# Mutating a minibinder against a DUF3168 domain-containing protein

The target is a DUF3168 domain-containing protein from a Sphingomonadales bacterium.

Target sequence: MMDLQAAFRARLVANTTINSLTGGRVAWGGRPQGTALPAIVLTKAAPGQDWTHGGTDGLIRPWVQFDIWSATYPSGAAIAVAVQSEMQRLTDVTAGGWVFKAPGELVGDQWPGPEDLPGGGTAYRVIQDYRFWAQPA

Starting binder sequence: EIEVDGMILYIIKADDGNIIVIIQDKTKKKNNFSGILYETEDGKVKSMRVYKLNGIKDRKEAEPLAKKAIKKIKEVIKKKFKIEFN

The predicted pose of the binder on its target:
């Protein structure tokens, strides 16, 4: 069984539209310097949240922030559409030994202004937060 | 990038054949965005869904934007990508 973070990433890259638009660049943690755009950075939205499971039911409710980085505003918006489509599916999704219960709930939506990159150029961010239920398959 | 009646349309085709349209309403002080996902198969649109974007707090604004632009969107998609609408 994959851990929850790896399983969730696997779910996202299995979506062909997300994978196409991001080039498979979906990762937990920080955005590595020099990483190609566009990309999605996933983080725990609430500090101190523990996603371990200890029982046969193992039901947990993650809160995940999608930090969508892109070279243009429309590119980031398109990725946000694809993410929302995937997260708001009406059927449960199984990936990496986890069942992700349908549907996910969009609970945060922020569109900060463009940011200068350390190596030059400008990046745009679209930030969306989702809450969803998940349990071991 | 296409400009129609105070809106800017961005049409993006993904490698899986699906098409995403981003609609920006230029008539508002705040940028309001709507998205449309067209799922396609064998050169035909199989489904369409409208999405609210960019912190739109009035959900009713997203659908009117899409309706206002839909005729032009279909025209462009048919011509540029050779895709049929049912």
């Amino acid at each position: 069984m994959m851990d929850l973070q790896a399983a969730f990433r696997a779910r996202l890259v299995a979506n062909t539209t997300i994978n196409s638009l991001t080039g498979g660049r979906v990762a937990w943690g920080g955005r590595p310097q020099g990483t190609a755009l566009p990309a999605i950075v996933l983080t725990k939205a609430a500090p101190g949240q523990d996603w371990t499971h200890g029982g046969t039911d193992g039901l947990i409710r993650p809160w995940v922030q999608f930090d969508i980085w892109s070279a243009t505003y429309p590119s980031g918006a398109a990725i946000a559409v694809a993410v929302q489509s995937e997260m708001q599916r009406l059927t449960d999704v199984t990936a990496g030994g986890w069942v992700f219960k349908a549907p996910g709930e969009l609970v945060g939506d922020q569109w900060p202004g463009p940011e200068d990159l350390p190596g030059g150029g400008t990046a745009y961010r679209v930030i969306q937060d989702y809450r969803f239920w998940a349990q071991p398959a | 990038e296409i400009e129609v009646d105070g809106m800017i349309l961005y049409i993006i085709k993904a490698d899986d054949g699906n098409i995403i349209v981003i609609i920006q309403d230029k008539t508002k002080k705040k940028n309001n965005f709507s998205g449309i996902l067209y799922e396609t198969e064998d050169g035909k649109v199989k489904s369409m869904r409208v999405y609210k974007l960019n912190g739109i707090k009035d959900r009713k604004e997203a659908e009117p934007l899409a309706k206002k632009a839909i005729k032009k969107i279909k025209e462009v998609i048919k011509k540029k990508f050779k895709i049929e609408f049912n």

All structures and binding changes described here are computational predictions, not experimental observations.

## Round 1: Y to F at position 38, N to K at position 54

Per the model, changing Y to F at binder position 38 and N to K at position 54 moves binding upward from the starting design. Position 38, in strand 4, has no stable contact with the target as either residue. Position 54, in strand 5, rests against target W111 before and after, while binder F33 loses touch with target Y73.

Lysine's longer chain may suit the indole ring of W111, but the contacts show no clear gain, and neither mutation is tested alone. This variant becomes the parent, the design on which further mutations are made.

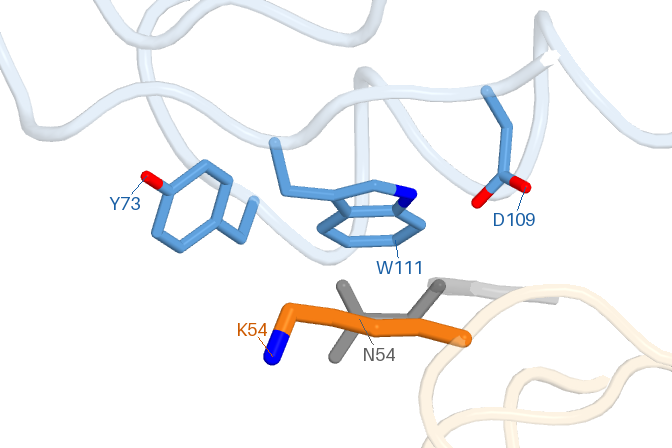
N to K at position 54 near target Y73, D109 and W111, with the old side chain gray, the new one orange and target residues blue. The close-ups each come from a single predicted structure, whose polar contacts are dashed; the text counts only contacts that most of the models share.

## Round 2: D to Q at position 15, D to V at position 16

With D to Q at position 15 and D to V at position 16, predicted binding is impaired. In the parent, these loop aspartates engage hydroxyl-bearing residues on a target helix: D15 hydrogen-bonds to S20, and D16 to T16 and T17. Q15 keeps only its backbone hydrogen bond to S20. V16 has no polar side-chain atoms and just grazes the threonines.

Binder A14 and L37 pick up contacts with target T17 and V81, respectively, but these apparently cannot replace the hydrogen bonds. The parent stays.

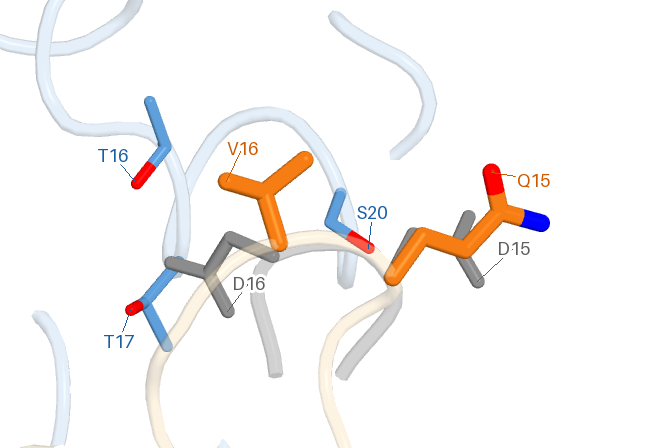
D to Q at position 15 and D to V at position 16, with target T16, T17 and S20.

## Round 3: I to F at position 22, Y to L at position 51

The predicted effect of I to F at position 22 and Y to L at position 51 is much weaker binding. Binder I22, in strand 3, lies against target A77 and A78. The bulkier F22 gives up A78 and reaches Y73 and W111. In strand 5, Y51 covers target V81, Q84 and S85 and hydrogen-bonds to S85, whereas L51 loses both that bond and the Q84 contact.

Binder R49 gains hydrogen bonds to the target backbone at S85 and Q88, evidently too little to compensate. Either mutation could be responsible, and neither is kept.

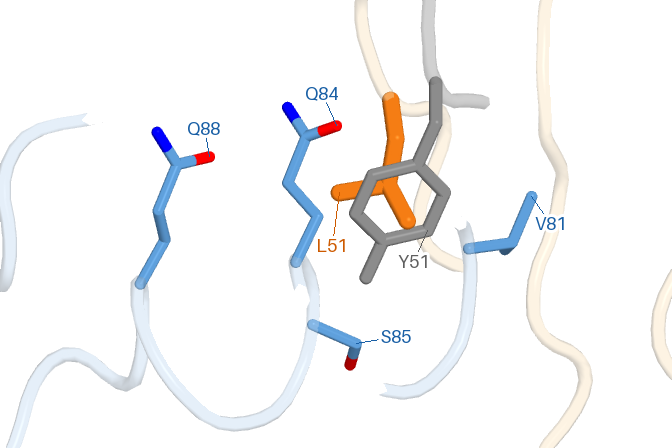
Y to L at position 51, with target V81, Q84, S85 and Q88.

## Round 4: Y to F at position 10, A to F at position 14

Bearing Y to F at position 10 and A to F at position 14, both in strand 2, the binder is expected to bind less strongly. Position 10 touches target P74 either way. A14 contacts only target L21, while F14 spreads over T17, S20 and L21.

In the adjoining binder loop, D15 loses its packing and backbone hydrogen bond with target S20, and D16 its packing with target T16. The ring at 14 may be pushing this loop off the helix. The parent stays.

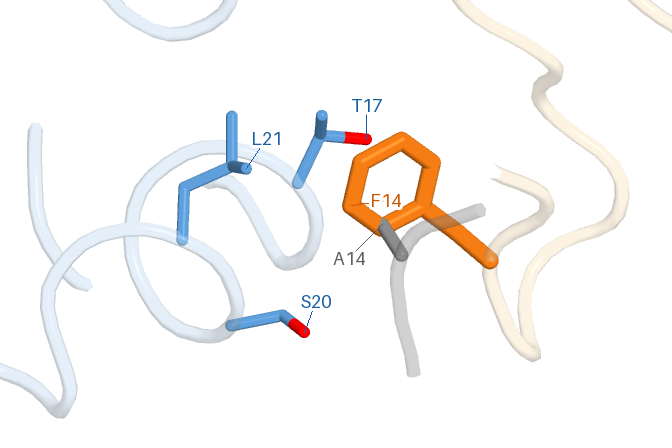
A to F at position 14, with target T17, S20 and L21.

## Round 5: A to Y at position 14, K to I at position 54

In the modelled complex, the variant with A to Y at position 14 and K to I at position 54 binds far less favorably than the parent. It cannot be placed reliably on the target, so there are no new contacts to compare with A14 on target L21 and K54 on target W111. Crowding at 14 would be consistent with round 4, but the isoleucine may also contribute. Both mutations are dropped.

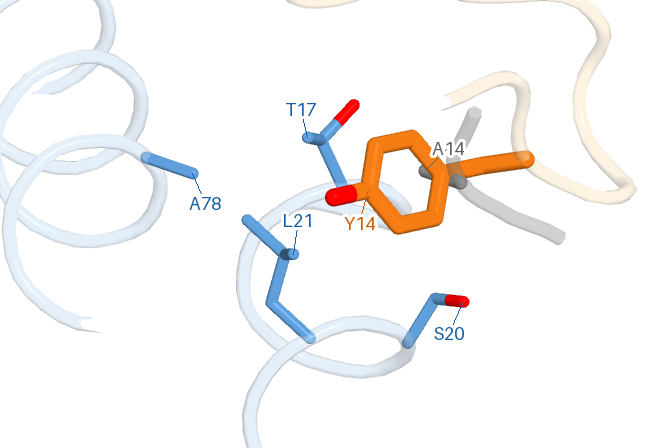
A to Y at position 14, with target T17, S20, L21 and A78.

## Round 6: Y to V at position 10, A to I at position 14

Together, Y to V at position 10 and A to I at position 14 make predicted binding weaker. V10 still touches target P74, and I14 adds target T17 to the L21 contact. Again binder D15 loses its packing and backbone hydrogen bond with target S20.

Seeing the same disturbance with two different large residues suggests that position 14 has little room, although it never changes alone. The parent stays.

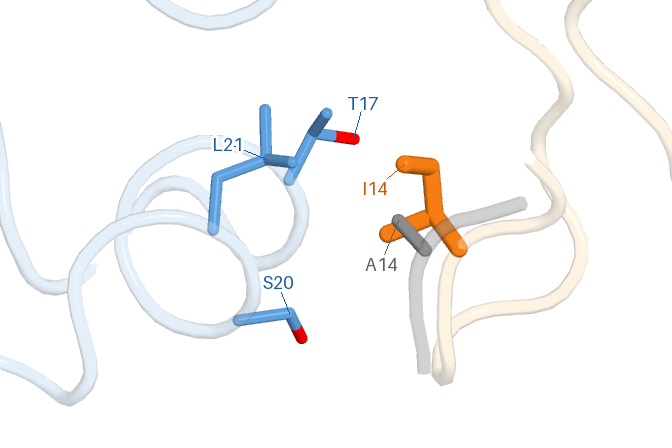
A to I at position 14, with target T17, S20 and L21.

## Round 7: N to E at position 32, F to L at position 85

After N to E at position 32 and F to L at position 85, computed binding moves downward. Neither binder position, in strand 4 and a terminal loop respectively, holds a lasting contact with the target before or after. The contacts do not explain the result, which might reflect a change in the binder's own fold or charge. Neither mutation is kept.

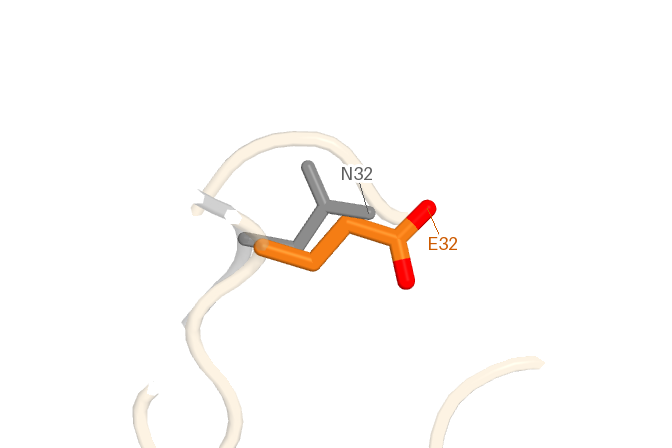
N to E at position 32, with no target residue near enough to be drawn.

## Round 8: I to Y at position 12, S to A at position 34

Under I to Y at position 12 and S to A at position 34, modelled binding is improved. Binder I12, in strand 2, only brushes target L21, P74 and A78. Y12 lies against P74, S75 and A78 and hydrogen-bonds to the S75 backbone. Position 34, in strand 4, stays off the interface.

Nearby contacts rearrange: binder I20 gains target A82, binder A14 shifts from L21 to T17, and binder F33 trades W111 for Y73. Tyrosine is the plausible source of the gain, since its ring can cover small helix residues while its hydroxyl finds a polar partner, but it is not tested alone. This variant becomes the parent.

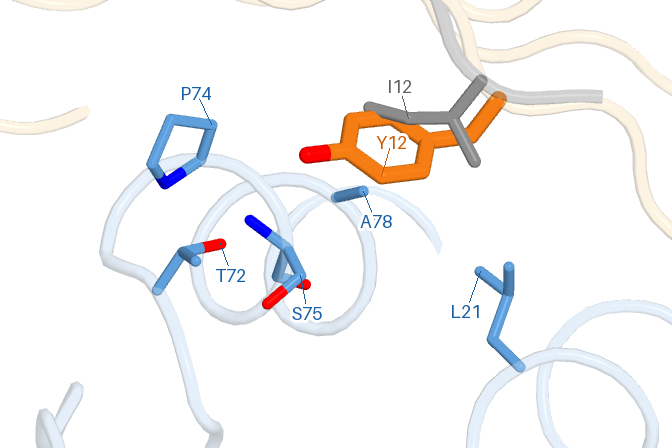
I to Y at position 12, with target L21, T72, P74, S75 and A78.

## Round 9: I to L at position 20, K to N at position 52

The likely effect of I to L at position 20 and K to N at position 52 is that predicted binding stays about the same. In strand 3, L20 keeps target A78 and V81 and exchanges A82 for L21. In strand 5, the salt bridge from K52 to target D109 disappears, and N52 shows a backbone hydrogen bond to target Q84.

The salt bridge appears dispensable, unless a gain from leucine masks its loss. The parent stays.

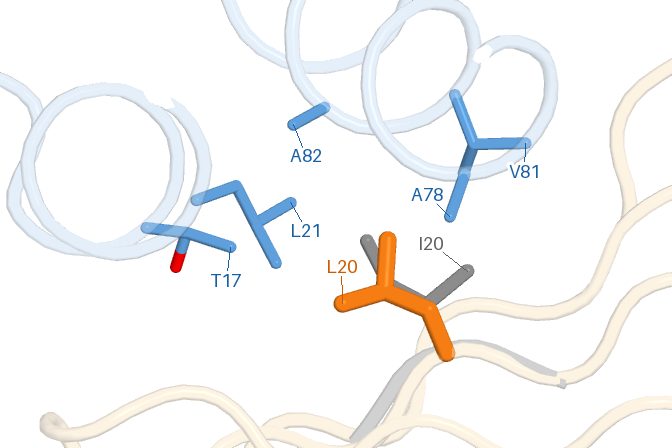
I to L at position 20, with target T17, L21, A78, V81 and A82.

## Round 10: K to R at position 54

Bearing K to R at position 54, the binder is predicted to bind less strongly. In this parent, K54 touches both target Y73 and W111, but R54 touches only W111. Binder F33 regains W111, while binder D16 loses its hydrogen bond to target T16.

Both side chains are positive, so charge alone does not account for the preference. The broad guanidinium group may fit this aromatic patch less well than lysine's slim chain. K54 stays.

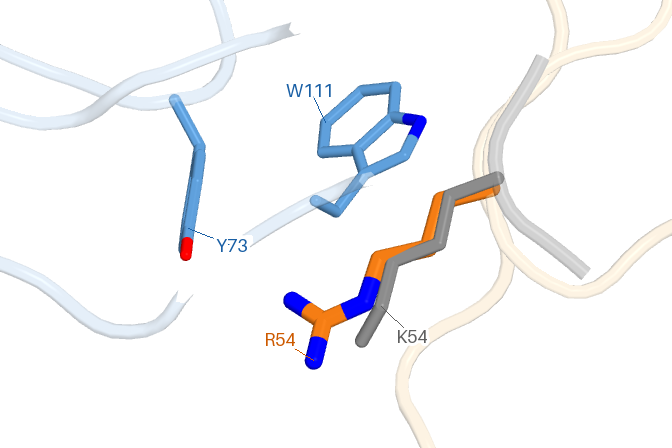
K to R at position 54, with target Y73 and W111.

## Round 11: L to I at position 53

In the computed complex, the variant with L to I at position 53 binds far less favorably than the parent. L53, in strand 5, sits against target V81 and W111. I53 keeps both and adds A77, but binder D16 loses its bond to target T16 and binder F33 loses target Y73.

These changes seem small for so large a drop. Isoleucine branches closer to the backbone, which may alter how the sheet seats on the target. L53 stays.

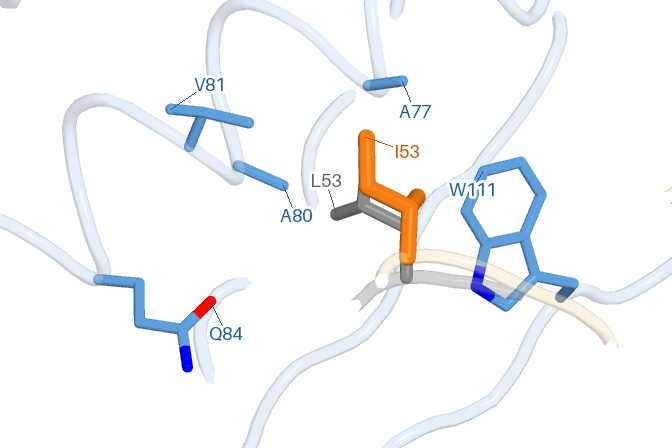
L to I at position 53, with target A77, A80, V81, Q84 and W111.

## Round 12: Y to D at position 10

Changing Y to D at position 10 makes predicted binding stronger. Aspartate touches target P74, just as tyrosine, phenylalanine and valine do, and forms no new hydrogen bond or salt bridge with the target. Binder F33 regains target W111, but that also happens in round 10, so the contacts leave the gain largely unexplained.

Because this mutation is made alone, the credit belongs to it, and a ring appears unnecessary here. This variant becomes the parent.

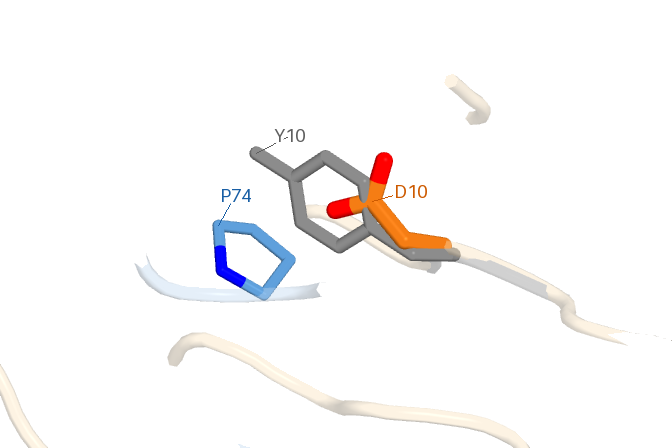
Y to D at position 10, with target P74.

## Round 13: D to S at position 16, Y to S at position 51

Per the model, D to S at position 16 and Y to S at position 51 move binding downward. S16 keeps a hydrogen bond to target T17 but loses those to T16 and the T17 backbone. S51 hardly reaches target V81 and Q84 and no longer bonds to S85. Binder D15 also loses a hydrogen bond to target S20.

Serine is probably too short to replace the original side chain at one or both sites. The parent stays.

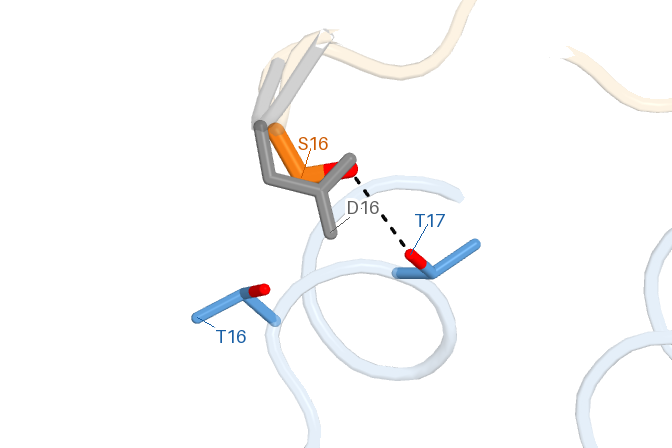
D to S at position 16, with target T16 and T17.

## Round 14: I to L at position 22, K to S at position 54

With I to L at position 22 and K to S at position 54, predicted binding is severely impaired. L22 meets the same target residues as I22, namely P74, A77 and A78, and S54 still touches target W111.

The unchanged partners do not explain the loss. Serine offers the indole much less surface than lysine, and leucine may fit the helix differently, but the two effects cannot be separated. Neither mutation is kept.

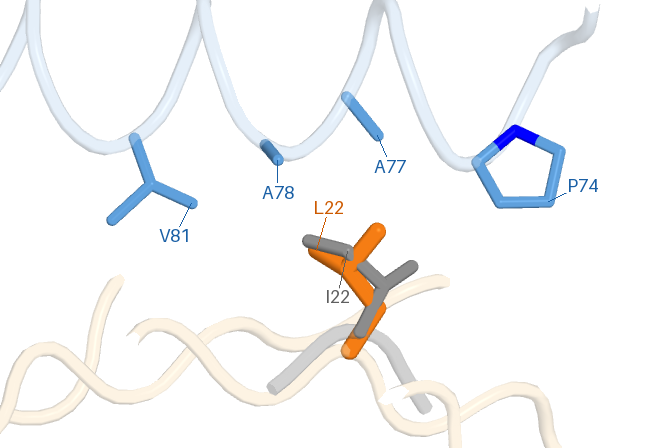
I to L at position 22, with target P74, A77, A78 and V81.

## Round 15: Y to D at position 12, L to P at position 53

The expected effect of Y to D at position 12 and L to P at position 53 is that binding gets much weaker. D12 loses tyrosine's contacts with target P74 and S75, including the hydrogen bond, and only skims A78. P53 keeps target W111 but loses V81.

Proline lacks the backbone NH used in strand pairing and may distort strand 5. Consistent with this, binder K52 loses its salt bridge to target D109, and binder K54 leaves W111. The parent stays.

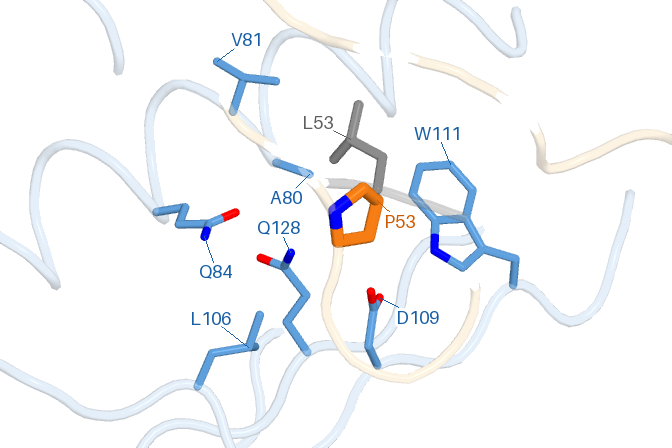
L to P at position 53, with target residues including V81, Q84, D109 and W111.

## Round 16: D to N at position 16, Q to E at position 24

Bearing D to N at position 16 and Q to E at position 24, the binder is predicted to bind with about unchanged strength. N16 keeps hydrogen bonds to target T16 and T17, though it loses the T17 packing and backbone bond. In strand 3, Q24 only grazes target P74, and E24 has no persistent contact.

Binder F33 also loses target W111, and binder Y51 its bond to target S85, so neither contact seems essential. Position 16 may depend more on polar shape than on negative charge. The parent stays.

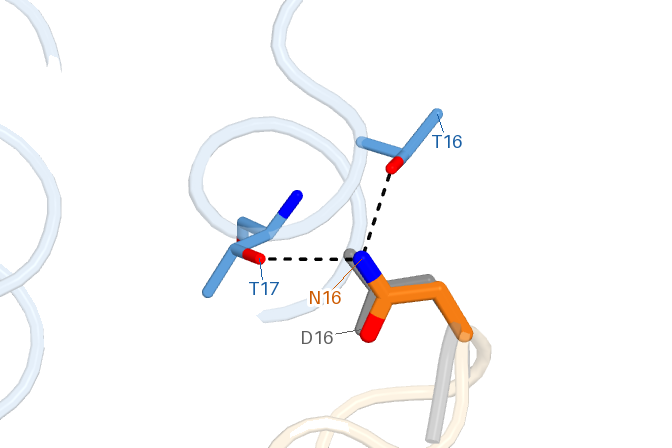
D to N at position 16, with target T16 and T17.

## The final design

The best design is the round 12 variant, which is predicted to bind far more strongly than the start. It carries Y to D at position 10, I to Y at position 12, S to A at position 34, Y to F at position 38 and N to K at position 54.

Final binder sequence: EIEVDGMILDIYKADDGNIIVIIQDKTKKKNNFAGILFETEDGKVKSMRVYKLKGIKDRKEAEPLAKKAIKKIKEVIKKKFKIEFN

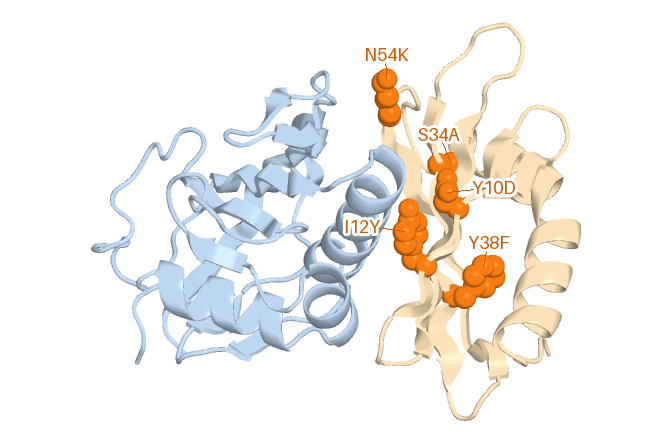
The final complex, with the target pale blue, the binder pale orange and the side chains that differ from the start as orange spheres.

## What this target wants from a binder

The predictions favor a sheet that lays closely fitting hydrophobic side chains over target A77, A78, V81 and W111. Binder I20, I22 and L53 form this center, with F33 beside target Y73 and W111. Leucine seems acceptable at 20, but even isoleucine is costly at 53, and both variants that replace I22 do badly.

Around this center, the favored residues combine packing with polar groups: Y12 over target P74, S75 and A78, Y51 over target V81, Q84 and S85, and K54 against target W111. Aspartate is preferred to tyrosine at binder position 10. The binder loop needs short hydrogen-bonding side chains for target T16, T17 and S20, supplied by D15, D16 and N18, with asparagine apparently tolerated at 16.

The predictions argue against arginine at 54 and, less certainly because they come from paired mutations, against bulk at 14, valine or serine at 16, smaller residues at 12 and 51, and proline at 53. Extra contacts alone are a poor guide, since a side chain that touches more of this target can still leave predicted binding weaker.